Fitting a nanobody to a bacterial diphosphokinase

The chemical problem at this site was how to cover a surface where charged and aliphatic side chains lay close together, spread over strands, helices and loops. Burying hydrocarbon is generally favorable, but burying the polar groups beside it costs them their water. The target was bacterial 2-amino-4-hydroxy-6-hydroxymethyldihydropteridine diphosphokinase, an enzyme of folate synthesis.

Target sequence: MIILKNNVYLSLGSNIGNSINILNSAIHNLNVNKNCKVNKISSFYDSEPIGFINQKNFVNCAIKIATNLSPIKLLDLLKIIELNHGRKKNKKKNMPRILDIDIIFFNNLIMNSKNLIIPHPEYFKRRFVLEPLLEISSQKKCPNHGIPLINKLNKCKNQKITIINS

Starting nanobody (VHH) sequence: QVQLVESGGGLVQPGGRLRLSCAASGFTSDIIRMQWYRQSPGTERELVAAIALATESTDYGDSVKGRFTISRDNAKTTVYLEMNSLKPEDTATYYCSARGPLDNYWGRGTQVTVSS

Backbone model:
Amino acid sequence: MIILKNNVYLSLGSNIGNSINILNSAIHNLNVNKNCKVNKISSFYDSEPIGFINQKNFVNCAIKIATNLSPIKLLDLLKIIELNHGRKKNKKKNMPRILDIDIIFFNNLIMNSKNLIIPHPEYFKRRFVLEPLLEISSQKKCPNHGIPLINKLNKCKNQKITIINS
Amino acid sequence: QVQLVESGGGLVQPGGRLRLSCAASGFTSDIIRMQWYRQSPGTERELVAAIALATESTDYGDSVKGRFTISRDNAKTTVYLEMNSLKPEDTATYYCSARGPLDNYWGRGTQVTVSS
């Protein structure tokens, strides 16, 4: 029996191809990995892209996983899953993406390294992250500020999203 | 297990109003979203309204925007659908649905008929 002691919140997004199937495939790949278990899946949301006006809306969700992987090893696994769904190595911000998976929270860890920042540095500005996250998160406050996450969500309510029924 | 019981359906004239209720019981603490769907014979179920319980964000089907309002009580185990300016096209069986973190639950439905 493998003990999965770390609780992690991930944000998933896609705006190329059949985005709902792509997110479900990524969630399945995480759940069948021996080092991970998916414990919670948020609603899926349709959101307007940030930056590029000529791209399709994103489909976004949040998930809670349990894992025995370290943050860096989890990042490596997530990059493999993104590549298996056709992600190009061009990582320009807000470009169209087949699959994008971000670590938002890893336990209560605050980490700032060259290759990985936890909590994710932009999560609190993005309704498409906060709305799904708040559906499933036991973490109700920003880890490093103590500010309630609902307060951050209220500041980005002008960002349009809709719940996808699937 | 979660059980959902709808009530408040009935016969109403065009332009009328109704209030549907959905009471959730059982292991309800993990419910993340509650919804109303409707279905007429020979059609697929369509979303009418949804409310995310943690954020109270709401969403509505295009055909009911401005006429229907989803809300919930303070205990977060009952949701309501206030239906105003009812039209014959709103005639359907209305189903309550609850989404948990891994599971979906459905009520048995309540009939709404809009006819003169």
């Amino acid at each position: 029996m493998i003990i999965l002691k770390n609780n992690v919140y991930l944000s998933l997004g896609s705006n190329i191809g059949n985005s709902i199937n792509i997110l479900n495939s990524a969630i399945h790949n995480l759940n069948v990995n021996k080092n991970c278990k998916v414990n919670k899946i948020s609603s899926f949301y349709d959101s307007e892209p940030i930056g590029f006006i000529n791209q399709k809306n994103f489909v976004n969700c949040a998930i809670k996983i349990a894992t025995n992987l370290s943050p860096i090893k989890l990042l490596d696994l997530l990059k493999i899953i993104e590549l298996n769904h056709g992600r190009k190595k061009n990582k320009k911000k807000n470009m169209p993406r087949i699959l994008d998976i971000d670590i938002i929270f890893f336990n209560n860890l605050i980490m700032n390294s060259k290759n990985l920042i936890i909590p994710h540095p932009e999560y609190f500005k993005r309704r498409f992250v906060l709305e799904p996250l708040l559906e499933i998160s036991s973490q109700k406050k920003c880890p490093n500020h103590g500010i309630p996450l609902i307060n951050k969500l209220n500041k980005c309510k002008n960002q349009k999203i809709t719940i996808i029924n699937s | 297990q979660v059980q959902l019981v709808e009530s408040g359906g009935g016969l109403v004239q065009p332009g009328g109003r109704l209030r549907l209720s959905c009471a959730a019981s059982g292991f309800t603490s993990d419910i993340i979203r509650m919804q109303w769907y409707r279905q007429s014979p020979g059609t697929e179920r369509e979303l009418v309204a949804a409310i995310a319980l943690a954020t109270e964000s709401t969403d509505y089907g295009d055909s009911v925007k401005g006429r229907f309002t989803i809300s919930r009580d303070n205990a977060k185990t009952t949701v309501y659908l206030e239906m105003n300016s009812l039209k014959p096209e709103d005639t359907a069986t209305y189903y309550c649905s609850a989404r948990g973190p891994l599971d979906n639950y459905w009520g048995r439905g309540t009939q709404v008929t809009v006819s003169s």

All structures and binding changes described here were predicted computationally, and none was observed in an experiment. Residues are numbered sequentially along each chain, without an antibody numbering scheme. Each step was made on the baseline, the best design up to that point, and compared with it. Substituted residues always belong to the binder.

1. Glutamate in place of both Arg33 and Asp59 was predicted to weaken binding greatly. In CDR1, Arg33 had hydrogen-bonded to target Ser43 and rested against Ile163, while Asp59 in CDR2 only grazed target Thr162 and Ile163. The variant could not be placed reliably. Reversing a charge near the target's Glu135 was a plausible cause, although the two substitutions were not tested separately.

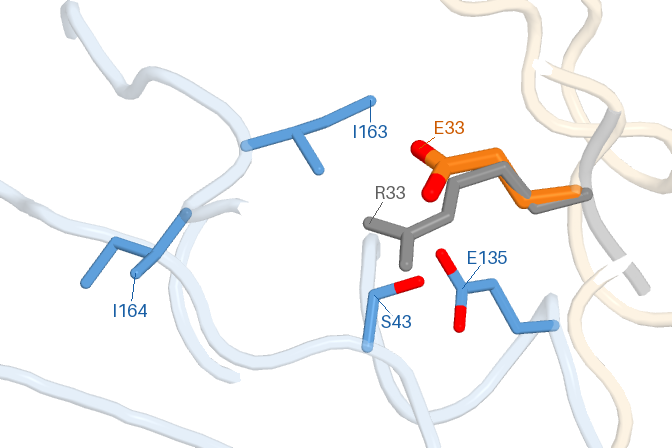
Glutamate in place of Arg33, overlaid on the earlier pose beside target Ser43, Glu135 and Ile163, with the old side chain gray, the new one orange and target residues blue. Throughout, dashed lines are the polar contacts of just the one model drawn; the text goes by what most predictions agree on, which may be fewer bonds.

2. With serine in place of Ile32 and tyrosine in place of Ser57, the design ranked worse. Ile32 in CDR1 had lain against target Ser42 and Glu135, and Ser57 in CDR2 had hydrogen-bonded to target Glu131 and Lys157. No dependable pose emerged. Serine may have given up useful packing, or the tyrosine ring may have fitted poorly among those charges.

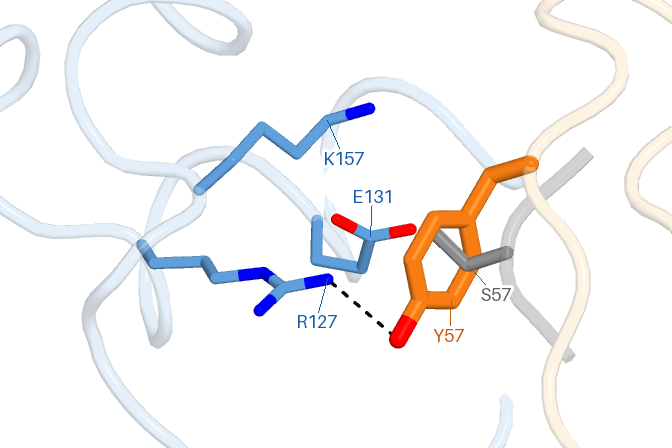
Tyrosine in place of Ser57, with target Arg127, Glu131 and Lys157.

3. Arginine in place of Pro101 and serine in place of Leu102 gave what was expected to be a weaker binder. In CDR3, Pro101 had leaned on target Lys40 and made a main-chain hydrogen bond with Ile41, while Leu102 covered target Asn39 and Ile41. The new arrangement was uncertain, but arginine would have brought positive charge toward a lysine, and serine offered little surface to bury.

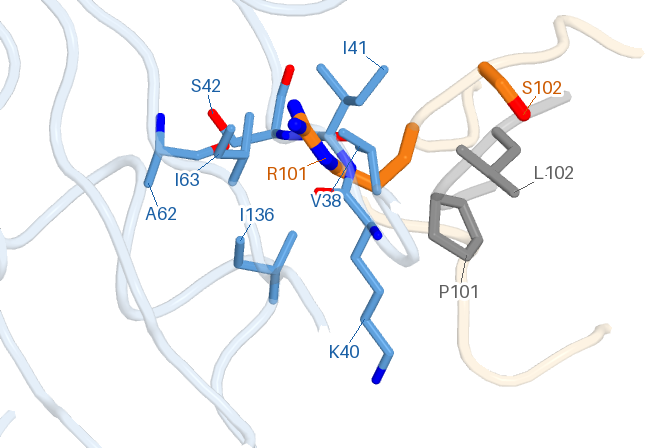
Arginine in place of Pro101 and serine in place of Leu102, overlaid on the earlier pose near target Val38, Lys40 and Ile41.

4. The modelled interface deteriorated sharply with aspartate in place of Ser29 and lysine in place of Ala52. Ser29 in CDR1 had made no lasting contact, and Ala52 in CDR2 had just reached target Tyr45 and Glu135. A lysine near glutamate might look attractive, but there may have been too little room for it. Without a trustworthy pose, that remained a guess.

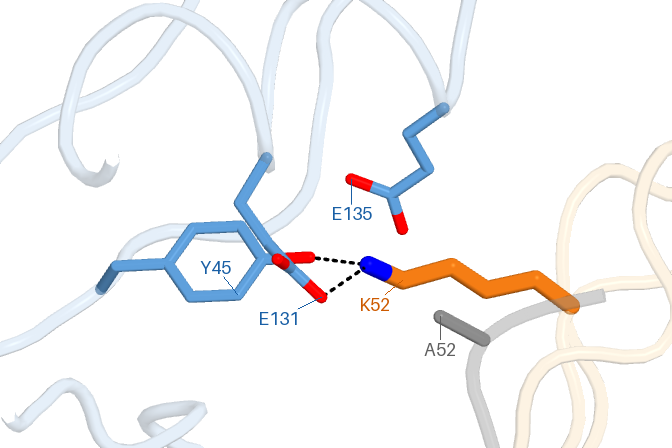
Lysine in place of Ala52, with target Tyr45, Glu131 and Glu135.

5. Arginine in place of Ile32, on its own, ranked far worse. The isoleucine had fitted against target Ser42 and Glu135, whereas the arginine variant had no convincing placement. Despite the nearby acid, this position seemed to need compact hydrocarbon more than a complementary charge.

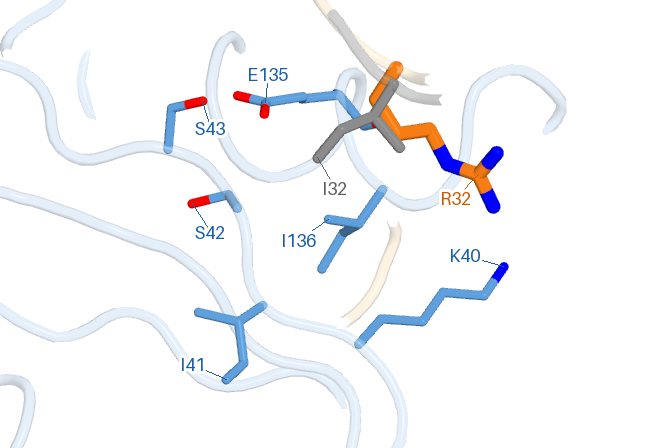
Arginine in place of Ile32, with target Lys40, Ser42, Glu135 and Ile136.

6. Methionine in place of both Ala52 and Gly100 was expected to make a much weaker binder. Ala52 had skimmed target Tyr45 and Glu135, and Gly100 in CDR3 had skimmed target Ile41. The variant's position could not be resolved. Light contact need not mean spare room: either methionine might have crowded the interface, and losing glycine could also have strained the loop.

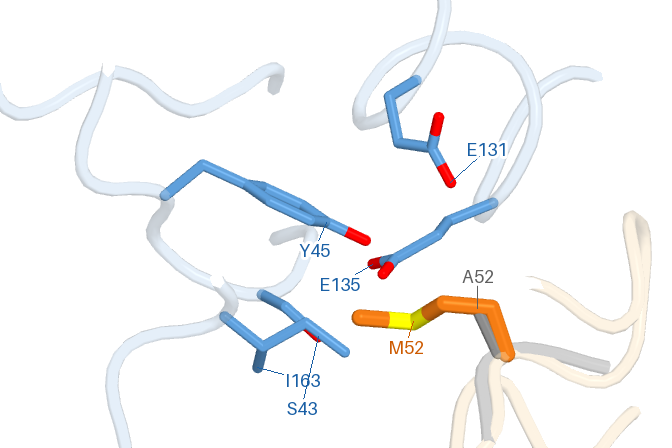
Methionine in place of Ala52, overlaid on the earlier pose near target Tyr45, Glu131 and Glu135.

7. Arginine in place of Ser57 was predicted to strengthen binding, and this design became the baseline. Serine's hydrogen bonds to target Glu131 and Lys157 gave way to packing and a salt bridge with Glu131, plus a hydrogen bond to the backbone of Ile161. Elsewhere, binder Ile32 reached target Ile136 and binder Arg33 paired with target Glu135. These gains apparently outweighed the new arginine's closeness to target Arg127 and the loss of binder Thr55's contacts with Glu131. Arginine's length and branched charged tip probably let it serve an acid and a backbone carbonyl together.

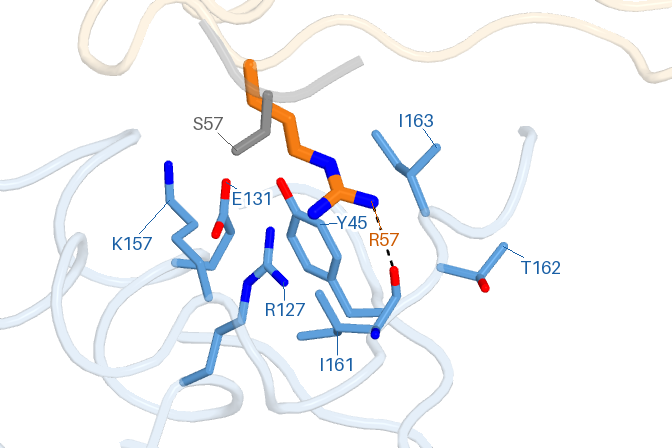
Arginine in place of Ser57, with target Arg127, Glu131, Lys157 and Ile161.

8. Phenylalanine in place of Arg33, together with proline in place of Arg57, ranked far worse. Arg33 had engaged target Glu135 and Ile163, and Arg57 target Glu131 and the Ile161 backbone. No reliable complex was obtained. Neither replacement could keep a salt bridge to the acidic helix, which likely mattered, and proline may also have distorted CDR2.

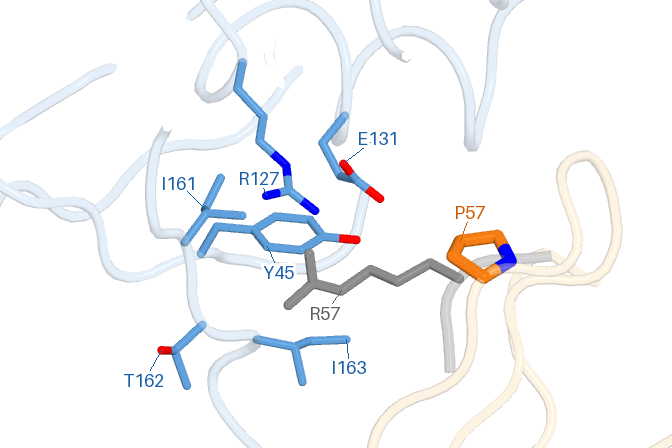
Proline in place of Arg57, overlaid on the earlier pose near target Arg127, Glu131 and Ile161.

9. With lysine in place of Arg99 and aspartate in place of Pro101, the modelled interface improved, and both were carried forward. In CDR3, Lys99 kept arginine's hydrogen bond to the target Ile41 backbone, lost the one to Ser42, and settled against Ser42 and Ser43. Asp101 preserved proline's packing on target Lys40 and its main-chain bond to Ile41 while adding a salt bridge to Lys40. That charge pairing was an appealing explanation, consistent with step 3, but the lysine could also have contributed.

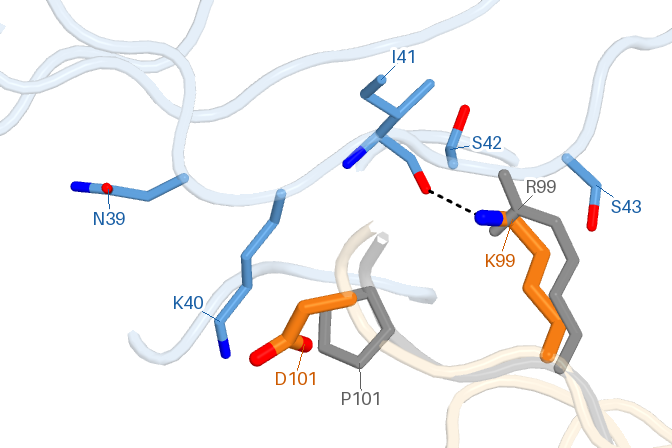
Lysine in place of Arg99 and aspartate in place of Pro101, with target Lys40, Ile41, Ser42 and Ser43.

10. Leucine in place of Asp59 and methionine in place of Leu102 were predicted to weaken binding severely. Their immediate partners were unchanged: target Ile163 for position 59, and target Val38 through Ile41 for position 102. However, the nanobody shifted. Binder Asp30 lost a salt bridge to target Lys40, and binder Ile32 and Leu47 came away from target Ile136 and Asn165, respectively, although binder Arg57 gained contact with target Ile150. The cost seemed to lie in this displacement, whose cause the local contacts did not reveal.

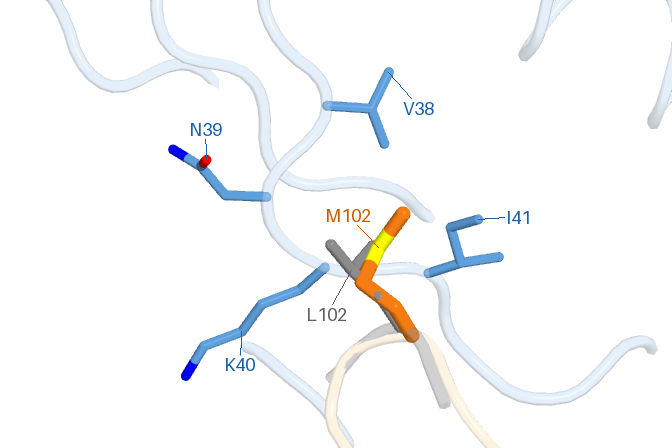
Methionine in place of Leu102, with target Val38, Asn39, Lys40 and Ile41.

11. Leucine in place of Ile32 and threonine in place of Ala52 yielded a design expected to be a stronger binder, which became the baseline. Leu32 retained the contacts with target Glu135 and Ile136. Thr52 packed against Glu135, where alanine had by then had no steady partner, and binder Arg33 also gained packing there. Binder Arg57 and Lys99 lost touch with target Tyr45 and Ser43, respectively. Together, these modest changes in shape may have given a closer fit around the glutamate.

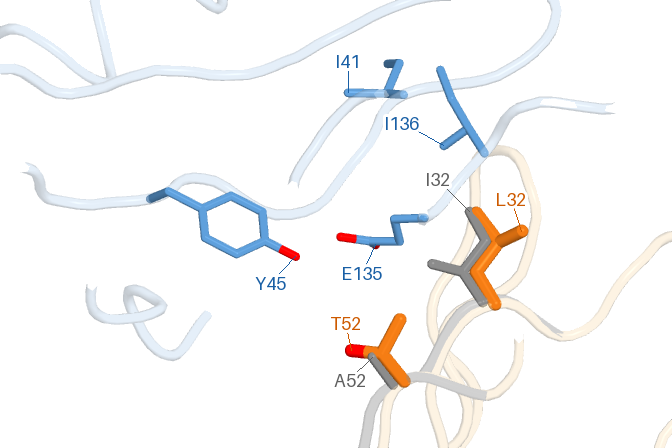
Leucine in place of Ile32 and threonine in place of Ala52, with target Tyr45, Glu135 and Ile136.

12. Glycine in place of Ala54 and glutamate in place of Asp103 ranked about the same and were not kept. Ala54 in CDR2 had brushed target Leu134, Glu135 and Lys140, and glycine brushed only Leu134. Position 103 in CDR3 had no regular partner either way. Binder Arg33 gained a hydrogen bond to target Asn165, and binder Lys99 a salt bridge to target Glu135. Those gains were perhaps offset as binder Arg33 and Thr55 lost packing on target Glu135 and Ile150, respectively.

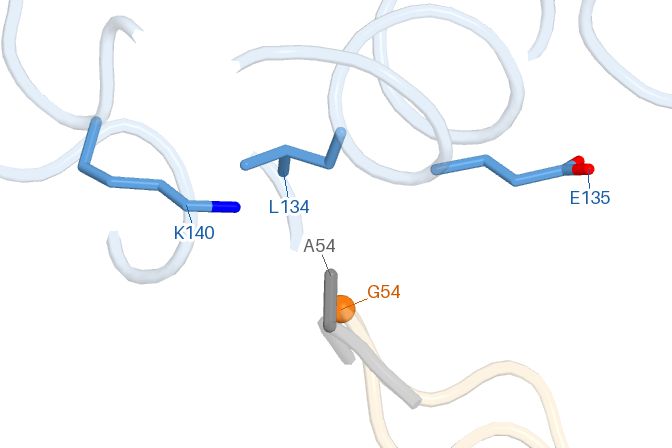
Glycine in place of Ala54, with target Leu134, Glu135 and Lys140.

13. Tryptophan in place of Leu32 and serine in place of Thr55 made the modelled interface deteriorate greatly. Leu32 had nestled against target Glu135 and Ile136, and Thr55 in CDR2 against target Leu134 and Ile150. The variant found no well-defined orientation. The indole may have been too bulky, and serine lacked the methyl group that probably suited the aliphatic patch.

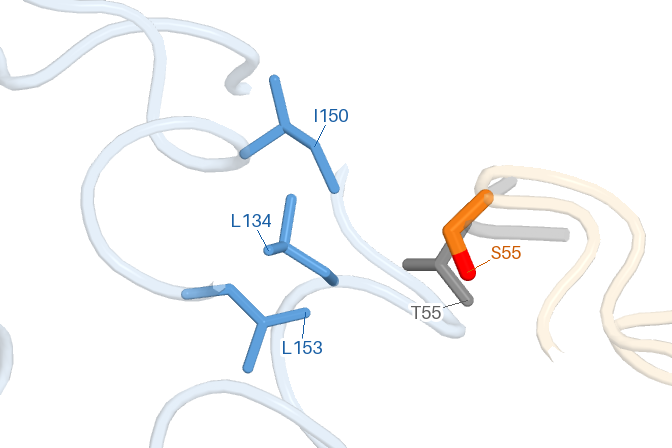
Serine in place of Thr55, overlaid on the earlier pose near target Leu134, Ile150 and Leu153.

14. Predicted binding was essentially unchanged with glycine in place of both Ala54 and Glu56, so the baseline stood. Gly54 still lightly touched target Leu134 and Lys140, and position 56 in CDR2 held no contact before or after. Again binder Lys99 paired with target Glu135, while binder Arg33 and Thr55 lost the same packing as in step 12. Both replaced side chains appeared dispensable.

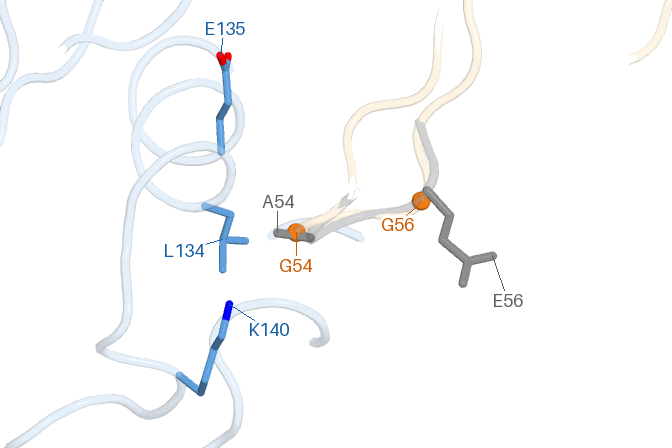
Glycine in place of Ala54 and Glu56, with target Leu134, Glu135 and Lys140.

15. Isoleucine in place of Thr58 and threonine in place of Asn104 left the ranking about level and were not adopted. Neither position, in CDR2 and CDR3 respectively, engaged the target consistently with either side chain. The salt bridge from binder Lys99 to target Glu135 appeared once more, without evident benefit.

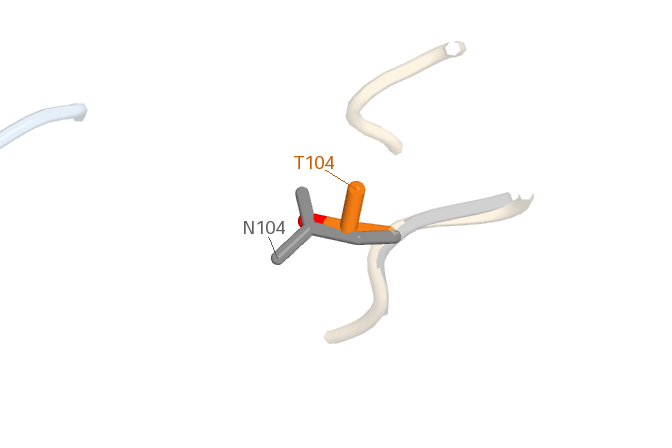
Threonine in place of Asn104, with no target residue near enough to be drawn.

The best design overall came from step 11 and ranked far better than the start. It carried leucine in place of Ile32, threonine in place of Ala52, arginine in place of Ser57, lysine in place of Arg99 and aspartate in place of Pro101.

Final sequence: QVQLVESGGGLVQPGGRLRLSCAASGFTSDILRMQWYRQSPGTERELVAAITLATERTDYGDSVKGRFTISRDNAKTTVYLEMNSLKPEDTATYYCSAKGDLDNYWGRGTQVTVSS

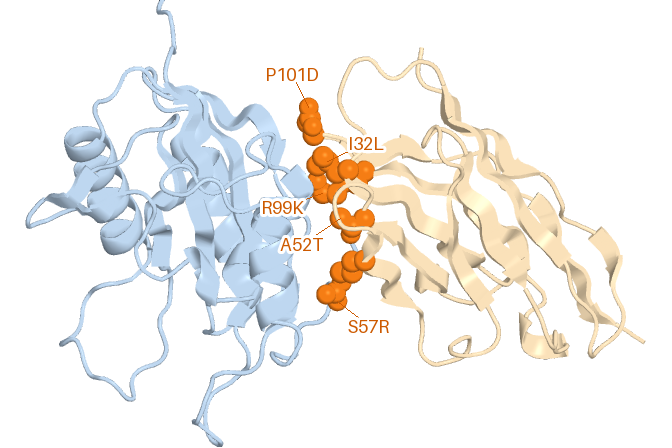
The whole final complex, with the target pale blue, the binder pale orange and the side chains that differ from the start as orange spheres.

Along the target's acidic helix, the predictions favored arginine at binder position 57, reaching target Glu131 and the Ile161 backbone. This was the only gain traced to a single substitution. Around target Glu135 they favored a medium aliphatic side chain at 32, a small one such as threonine at 52, and the original arginine at 33, with binder Thr55 covering target Leu134 and Ile150 nearby.

Along the target strand, the preferred arrangement placed acidic residues at binder positions 30 and 101 beside target Lys40. Binder Lys99 and the main chain of position 101 hydrogen-bonded to the target Ile41 backbone, and binder Leu102 lay across the strand. Binder Asp59 and the framework residues Tyr37 and Leu47 met the target's C-terminal stretch.

The predictions argued most directly against arginine at 32. Paired substitutions also cast doubt on serine or tryptophan there, long side chains at 52, tyrosine or proline at 57, positive charge at 101, and replacing Arg33, Asp59 or Leu102. The changes tried at 54, 56, 58, 103 and 104 made little difference. Overall, the models favored complementary charge where a side chain had room to reach its partner, and compact packing where the surfaces already lay close.